The target is bacterial translation initiation factor IF-1: MSKEDSIEVTGTVVEKFPSGLFSVQLDQERTVLAHLAGKLRRNRIRVLAGDRVTIEMSPYDLTKGRITYRHK

The starting binder is a nanobody: DVQLVESGGGLVQPGGSLRLSCAASGFTFSNYHLGWFRQAPGKEREFIGSIWGAPGRPFYAVSEKGRFTISRDNSKNTLYLQMNSLRPEDTAVYYCAAFVIDYDDFAAYWGQGTLVTVSS

Here is the predicted structure of the unmutated complex.
């Protein structure tokens, strides 16, 4: 997926699942599933419920995203 | 190969109930994060909720508070969605999905969907 095929959105992590997936609330009503980008995983960045995150998503598949940045 | 088949959709009156099933094959059921999604006409596919592990605790998107119940039967390799107090806006194609993390990406496997129509 090239950079021009993706959008960046922000959201708040609701829950981290044992599967390695996260639920993230992007707006008042929409919740998406996301996974942790490899660079964050390699750098052992912990993402927890309540964290603000940036998610990379395809405009053609809004059912899944990739967490690329943890704010704060 | 991973295969998911939804069933149980149909026409139901407002206020009614319906139980959807998702029969899974081609994988060890407990190794996947399983979920339900729906897509109403003219709208984006919407996450309803998910369940991980066995027996697993379900997680629900905030919008479906209290009306829907996700469960699983590992002996039948089947995921369920119990829908109660149905409303016309619940009309959609309902999909089950299985997710697995593969290094720096995650793969999603989808069923073909089952149509639920809620109308008087």
């Amino acid at each position: 997926m090239s950079k021009e095929d993706s959008i960046e959105v922000t959201g708040t992590v609701v829950e981290k699942f044992p599967s390695g997936l996260f639920s993230v609330q992007l707006d008042q009503e929409r919740t998406v599933l996301a996974h942790l980008a490899g660079k964050l995983r390699r750098n052992r960045i912990r993402v927890l419920a309540g964290d603000r995150v940036t998610i990379e998503m395809s405009p053609y598949d809004l059912t899944k995203g990739r967490i690329t940045y943890r704010h704060k | 190969d991973v295969q998911l088949v939804e069933s149980g959709g149909g026409l139901v009156q407002p206020g009614g109930s319906l139980r959807l099933s998702c029969a899974a094959s081609g994988f060890t059921f407990s190794n996947y994060h399983l979920g339900w999604f729906r897509q109403a006409p003219g709208k984006e596919r919407e996450f309803i909720g998910s369940i991980w592990g066995a027996p697993g605790r379900p997680f629900y998107a905030v919008s479906e508070k209290g009306r829907f119940t996700i469960s699983r039967d590992n002996s039948k390799n089947t995921l369920y969605l119990q829908m109660n107090s149905l409303r016309p806006e619940d009309t959609a194609v309902y999909y089950c999905a299985a997710f697995v993390i593969d290094y720096d990406d995650f793969a999603a496997y989808w069923g073909q969907g089952t149509l639920v129509t809620v109308s008087s």

The site lies mostly on the target's strands and neighbouring loops. Target residues F17, L21 and L33 offer a hydrophobic surface, flanked by P18 and S19 and by H35 and K64. The nanobody covers this area with its three binding loops, CDR1 to CDR3, while its framework rests against target T31, L33, L62 and T63.

Numbering runs sequentially along each chain, with no antibody scheme applied. Each design makes replacements in the parent, the best binder so far, and is compared with it. Every structure, gain, loss and tie here is computed rather than measured.

Is complex formation predicted to be favoured or disfavoured by F59N+I101T+D105L?

Result: Disfavoured. In the parent, F59 of CDR2 lies across target V14, E15, F17 and S23. In CDR3, I101 meets target L21 and H35, and D105 grazes that histidine. The variant cannot be placed reliably on the target. Smaller polar side chains at 59 and 101 probably give up hydrophobic packing, though no single replacement can be blamed. The parent stays.

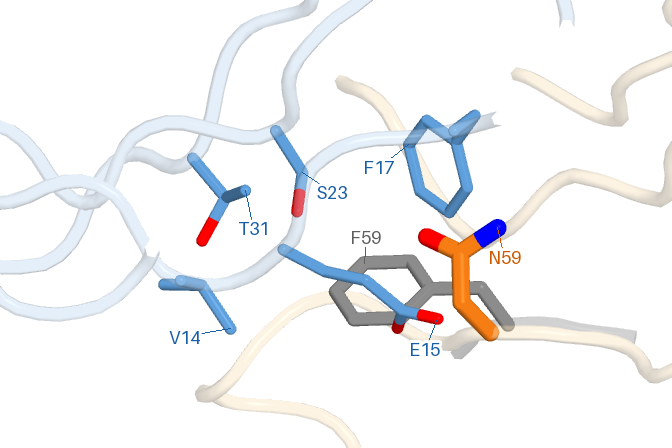
F59N beside target V14, E15, F17, S23 and T31, with the old side chain gray, the new one orange and target residues blue. Throughout, dashed lines are the polar contacts of just the one model drawn; a bond that most other predictions lack is treated as absent in the text.

What is the best estimate for W52F: does it strengthen, weaken or preserve binding?

Result: It strengthens binding, by this computed estimate. Tryptophan and phenylalanine at this CDR2 position both sit against the target loop at P18 and S19, so the contacts alone do not explain the gain. Aromatic rings pack well on proline, and the smaller ring may simply fit more comfortably. W52F is carried forward.

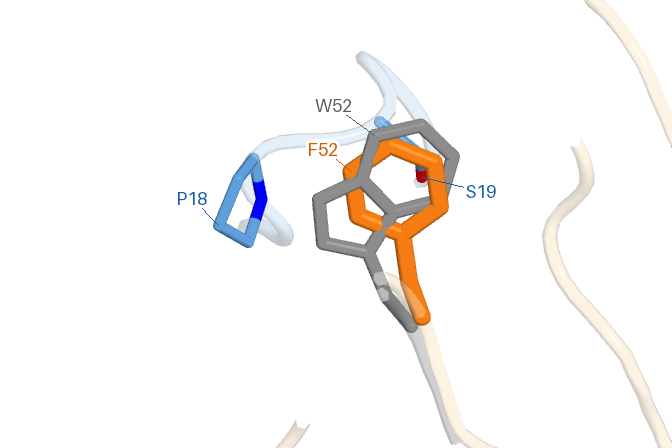
W52F next to target P18 and S19.

Where does H33I+S50Y+D105N belong: predicted stronger binder, weaker binder, or no change?

Result: A far weaker predicted binder. The parent's H33, in CDR1, nestles against target F17, S19 and L21 and hydrogen-bonds to S19. Binder S50, in CDR2, only brushes target F17, as D105 does target H35. No dependable complex emerges. Isoleucine cannot supply the side-chain hydrogen bond, and tyrosine may crowd the space around position 50.

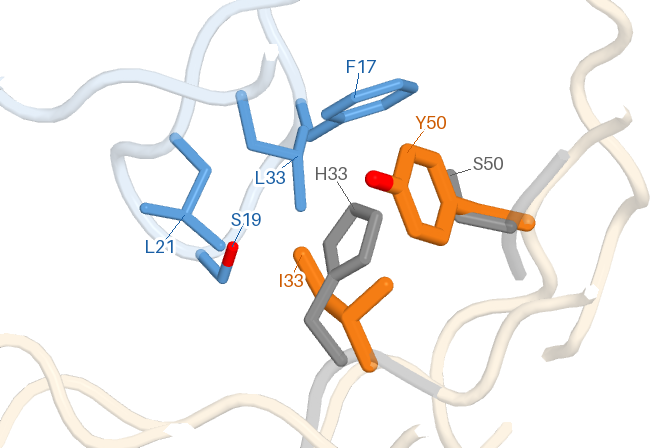
H33I+S50Y with target F17, S19, L21 and L33.

Should F52T+I101Q+F106N be considered a gain-of-binding variant?

Result: No, it is predicted to lose a great deal of binding. In the parent, F52 covers target P18 and S19, I101 touches target G20, L21 and H35, and F106 of CDR3 sits among target L21, A34, H35 and K64. All three become polar, which plausibly strips away much of the hydrophobic contact, although the variant's placement is too uncertain to show it.

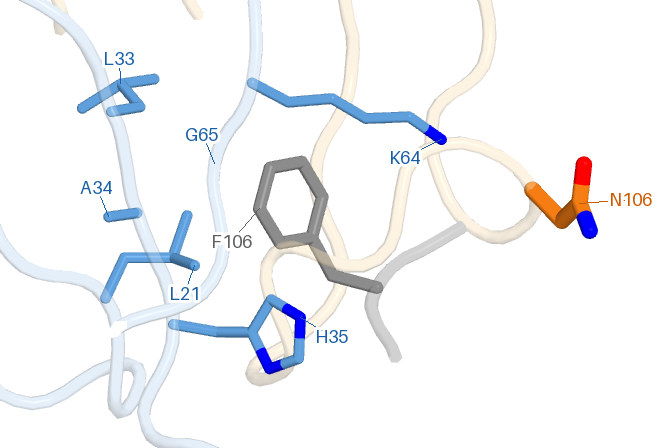
F106N, laid onto the parent's pose, among target L21, L33, A34, H35 and K64.

Would H33F leave the nanobody binding any differently from the parent?

Result: Yes, much more weakly, as modelled. This lone replacement isolates position 33. Phenylalanine keeps a ring that might cover target F17 and L21, but lacks the nitrogens that let histidine hydrogen-bond to target S19. With no trustworthy structure for the variant, the inference is that histidine's polarity, its compact size or both matter here.

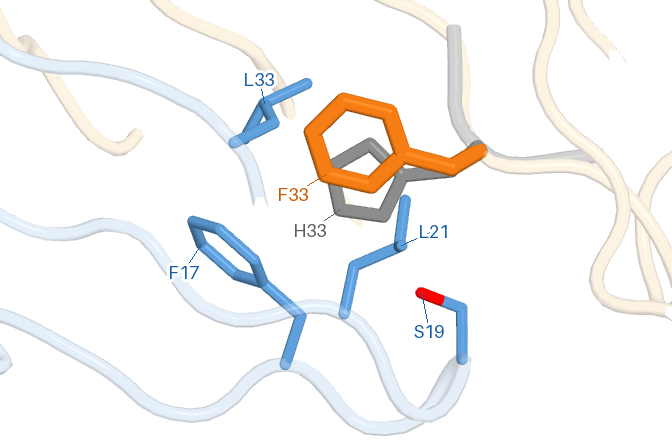
H33F with target F17, S19, L21 and L33.

How does F52L+F106W alter the interaction with the target?

Result: The predicted interaction is greatly diminished. Leucine removes the flat ring facing target P18 and S19, while tryptophan adds bulk where the parent meets target L21, A34, H35 and K64. Either could spoil the fit, and the variant settles into no clear binding arrangement.

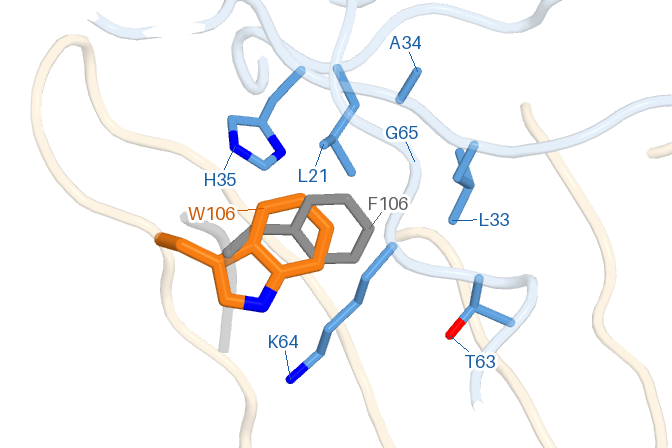
F106W among target L21, L33, A34, H35 and K64.

Does D105N on its own favour or disfavour complex formation?

Result: Neither; predicted formation is about the same. The aspartate's glancing contact with target H35 gives way to an asparagine with no lasting partner. Elsewhere, binder F59 picks up target T31, binder F106 reaches target L33, and binder D104 forms a salt bridge with target R41, without a net benefit. The parent is kept. The earlier loss with H33I+S50Y+D105N probably came from its other replacements.

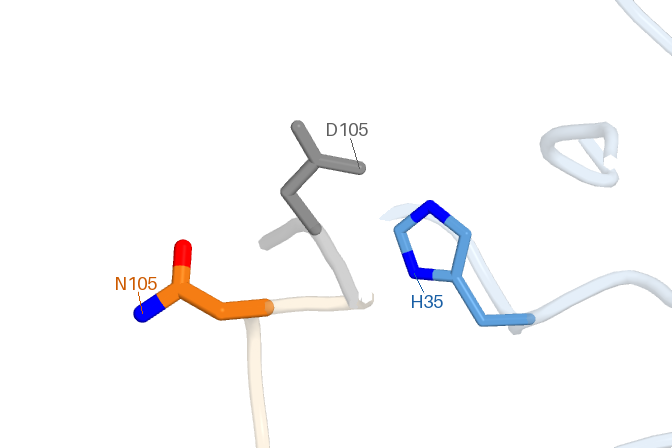
D105N near target H35.

Is I101D+D104N estimated to strengthen, weaken or preserve binding?

Result: It weakens binding, by this prediction. The parent's I101 leans on target G20, L21 and H35, where a charge may be poorly accommodated beside the leucine. Binder D104, also in CDR3, hydrogen-bonds to the backbone of target G38, a helix residue, and neutral asparagine may serve less well there. The new contacts cannot be assigned with confidence.

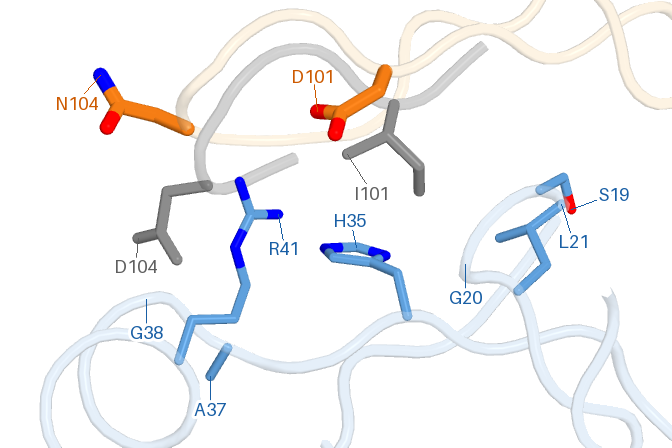
I101D+D104N with target G20, L21, H35, G38 and R41.

Which bin does D104N+D105A fall into: stronger binder, weaker binder, or no change?

Result: Weaker binder, by a wide predicted margin. Two neighbouring negative charges disappear, one bonded to the backbone of target G38 and one skimming target H35, and no convincing complex is found. Since D105N was tolerated, suspicion falls on D104N, but alanine at 105 could also disturb the loop.

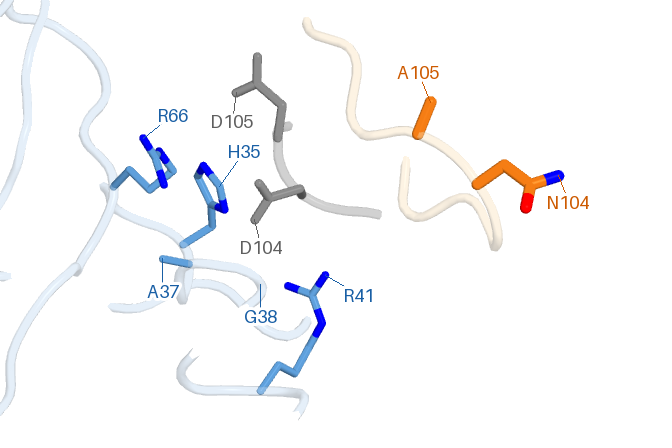
D104N+D105A, laid onto the parent's pose, near target H35, A37, G38, R41 and R66.

Does F106L+A107E count as a gain-of-binding variant?

Result: Yes, it is predicted to gain binding. L106 keeps the packing against target L21, H35 and K64 and makes a backbone hydrogen bond to K64. Its contact with target A34 lapses, as does that of binder F99 with target L21. Position 107 has no stable contact before or after. Leucine may let the backbone settle closer, or glutamate may suit the target's net positive charge. Both replacements are carried forward, and the credit cannot be divided.

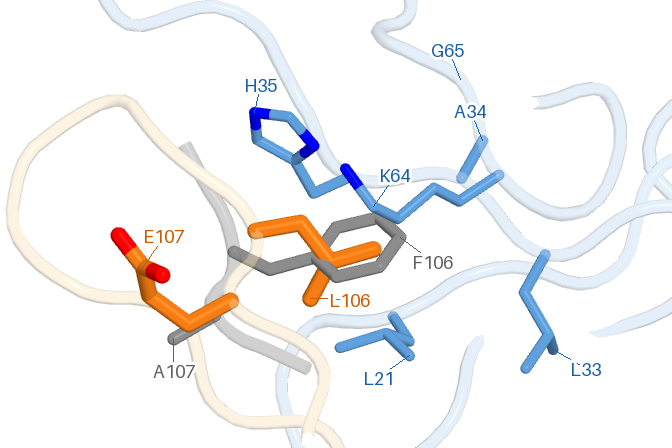
F106L+A107E with target L21, L33, A34, H35 and K64.

Would F29I+P55D+D102E bind any differently from this new parent?

Result: Yes, more strongly, according to the prediction. Positions 29 in CDR1 and 102 in CDR3 hold no steady contact in either design, and the new D55 in CDR2 only just reaches target P18. Binder L106 regains target A34, while binder I101 loses target G20. These small shifts do not clearly explain the gain; loop shape or added negative charge might. All three replacements join the parent.

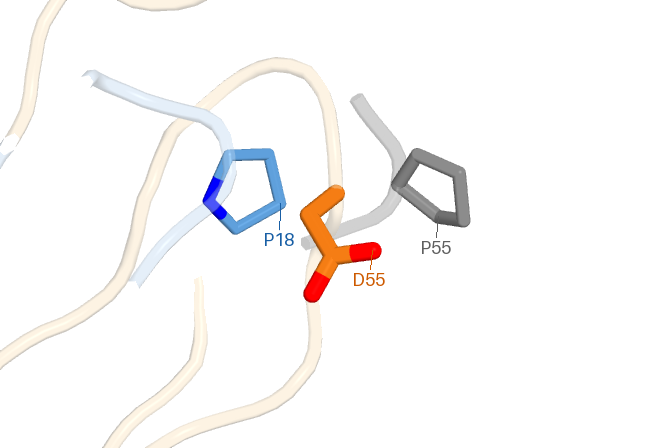
P55D near target P18, with the old binder laid onto the new pose.

What does S50I+L106Y do to the interaction between binder and target?

Result: The modelled interaction is sharply diminished. The parent's S50 sits just within reach of target F17 and L33, and its L106 fits among target L21, A34, H35 and K64. Both replacements add bulk, so crowding is a reasonable guess, though there is no reliable geometry to confirm it.

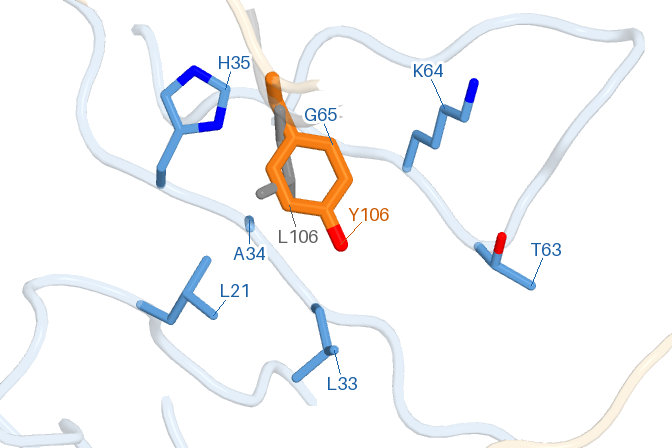
L106Y among target L21, L33, A34, H35 and K64.

Is complex formation favoured or disfavoured by H33V+F52Y+F59H?

Result: Strongly disfavoured, as computed. V33 still touches target F17 and L21 but loses S19, hydrogen bond included. Y52 retains target P18 and S19. H59 holds target E15 and F17 but lets go of V14, S23 and T31. The lost contacts point towards positions 33 and 59, although a cost from tyrosine's hydroxyl cannot be excluded.

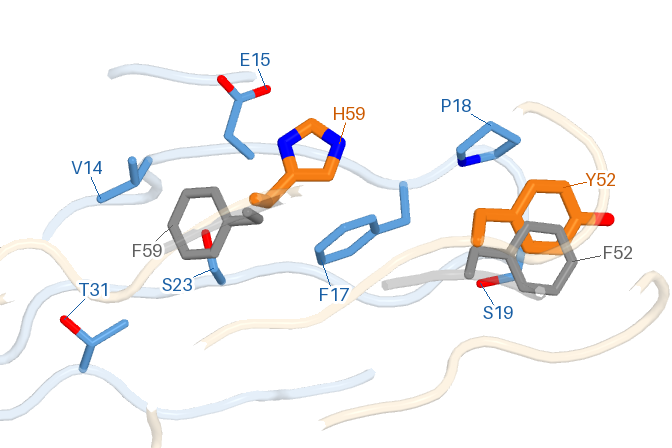
F52Y+F59H with target V14, E15, F17, P18, S19, S23 and T31.

What is the best estimate for Y103D: is binding strengthened, weakened or preserved?

Result: Strengthened, by this computed estimate. This CDR3 position made a backbone hydrogen bond to target R41 in the starting design, but neither the parent's tyrosine nor the new aspartate holds a persistent contact. Direct contacts therefore offer no explanation. The aspartate may influence the loop's shape or add attraction to the basic target from a distance. Y103D is carried forward.

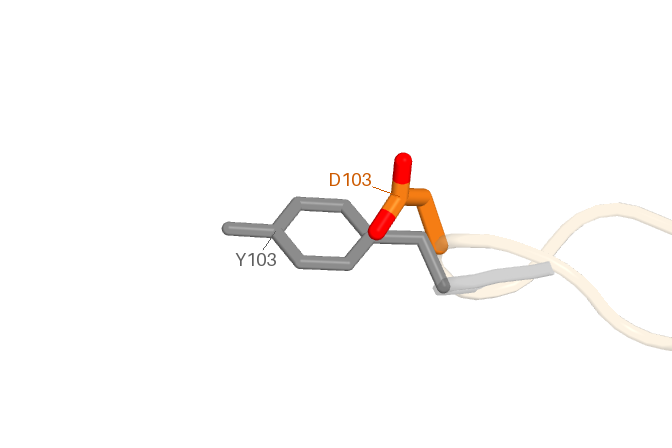
Y103D, with no target residue close enough to be drawn.

Does F52S+F59Y+D104T sort as a stronger binder, a weaker binder, or no change?

Result: A much weaker predicted binder. In this parent, D104 hydrogen-bonds to target H35 and the G38 backbone, rests on A37 and forms a salt bridge with R66. Its own backbone also bonds to target H35 and R66. Threonine removes the charge from that network, serine removes the ring facing target P18 and S19, and tyrosine adds a hydroxyl near target V14, E15, F17 and S23. Any of these might contribute, and the variant's position on the target is unresolved.

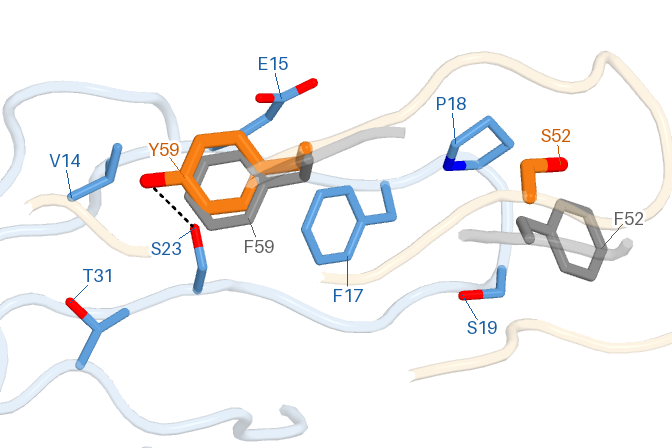
F52S+F59Y with target V14, E15, F17, P18, S19, S23 and T31.

Should D104F+D105Q be considered a gain-of-binding variant?

Result: No, a large loss of binding is expected. Both of these aspartates now form salt bridges with target R66 in the parent. Neither replacement is charged, and phenylalanine's side chain cannot take over the hydrogen bonds to target H35 and G38. Loss of this polar network is the likely cause, though the variant yields no credible complex to inspect.

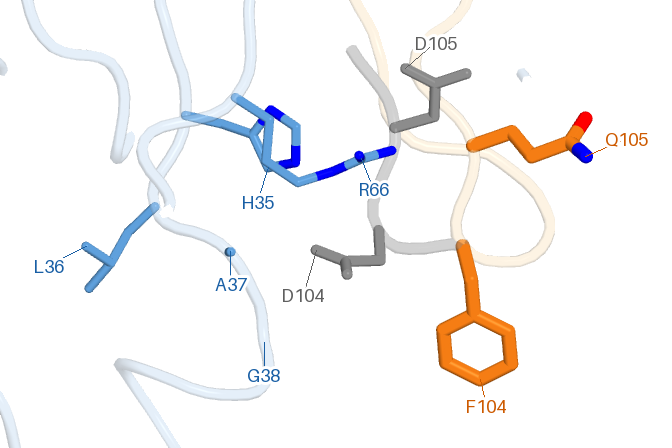
D104F+D105Q, laid onto the parent's pose, beside target H35, L36, A37, G38 and R66.

Would S50M make the nanobody bind any differently from the parent?

Result: Yes, far more weakly, in the prediction. Serine makes only faint contact with target F17 and L33, and methionine might seem a natural partner for those hydrophobic residues. Yet it cannot be placed confidently, like the designs carrying tyrosine or isoleucine here. The simplest inference is that position 50 has room only for a small side chain.

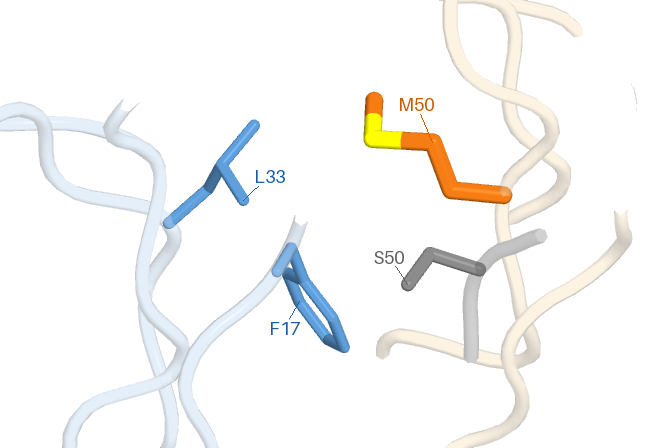
S50M beside target F17 and L33.

The best design overall carries F29I+W52F+P55D+D102E+Y103D+F106L+A107E. It is predicted to bind far better than the starting nanobody, with moderate confidence in the modelled interface.

Its sequence is: DVQLVESGGGLVQPGGSLRLSCAASGFTISNYHLGWFRQAPGKEREFIGSIFGADGRPFYAVSEKGRFTISRDNSKNTLYLQMNSLRPEDTAVYYCAAFVIEDDDLEAYWGQGTLVTVSS

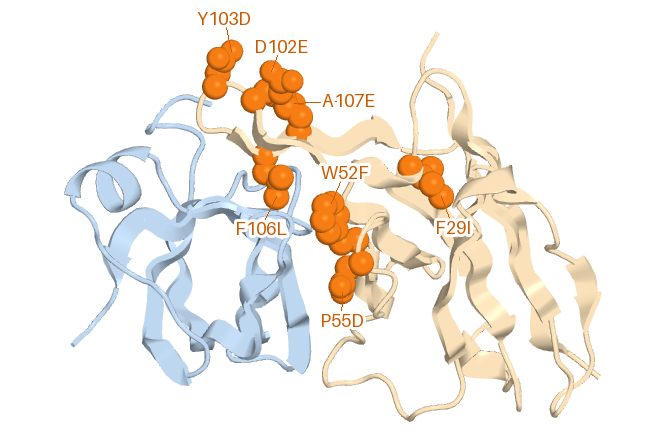
The whole final complex, with the target pale blue, the binder pale orange and side chains that differ from the start as orange spheres.

The predictions favour a binder that covers the target's F17, L21 and L33 surface with closely fitted side chains. On the binder, that means phenylalanine at 59, isoleucine at 101 and a moderately sized hydrophobic residue at 106, where leucine did best in the company of E107. They also favour histidine at 33, which combines packing with a hydrogen bond to target S19, and phenylalanine at 52 against target P18. Binder F37, R45, F47, F99 and W110 add packing but were never varied.

At the polar edge, the predictions favour aspartate at binder position 104, facing target H35, G38 and R66, with D105 alongside. Extra acidic residues on the periphery also appear welcome, although only Y103D was tested alone. The changes to avoid, with the caution that most were tried in combination, are enlarging binder S50, replacing H33 or D104, removing the ring at 52, making 59, 101 or 106 polar, and putting tryptophan or tyrosine at 106.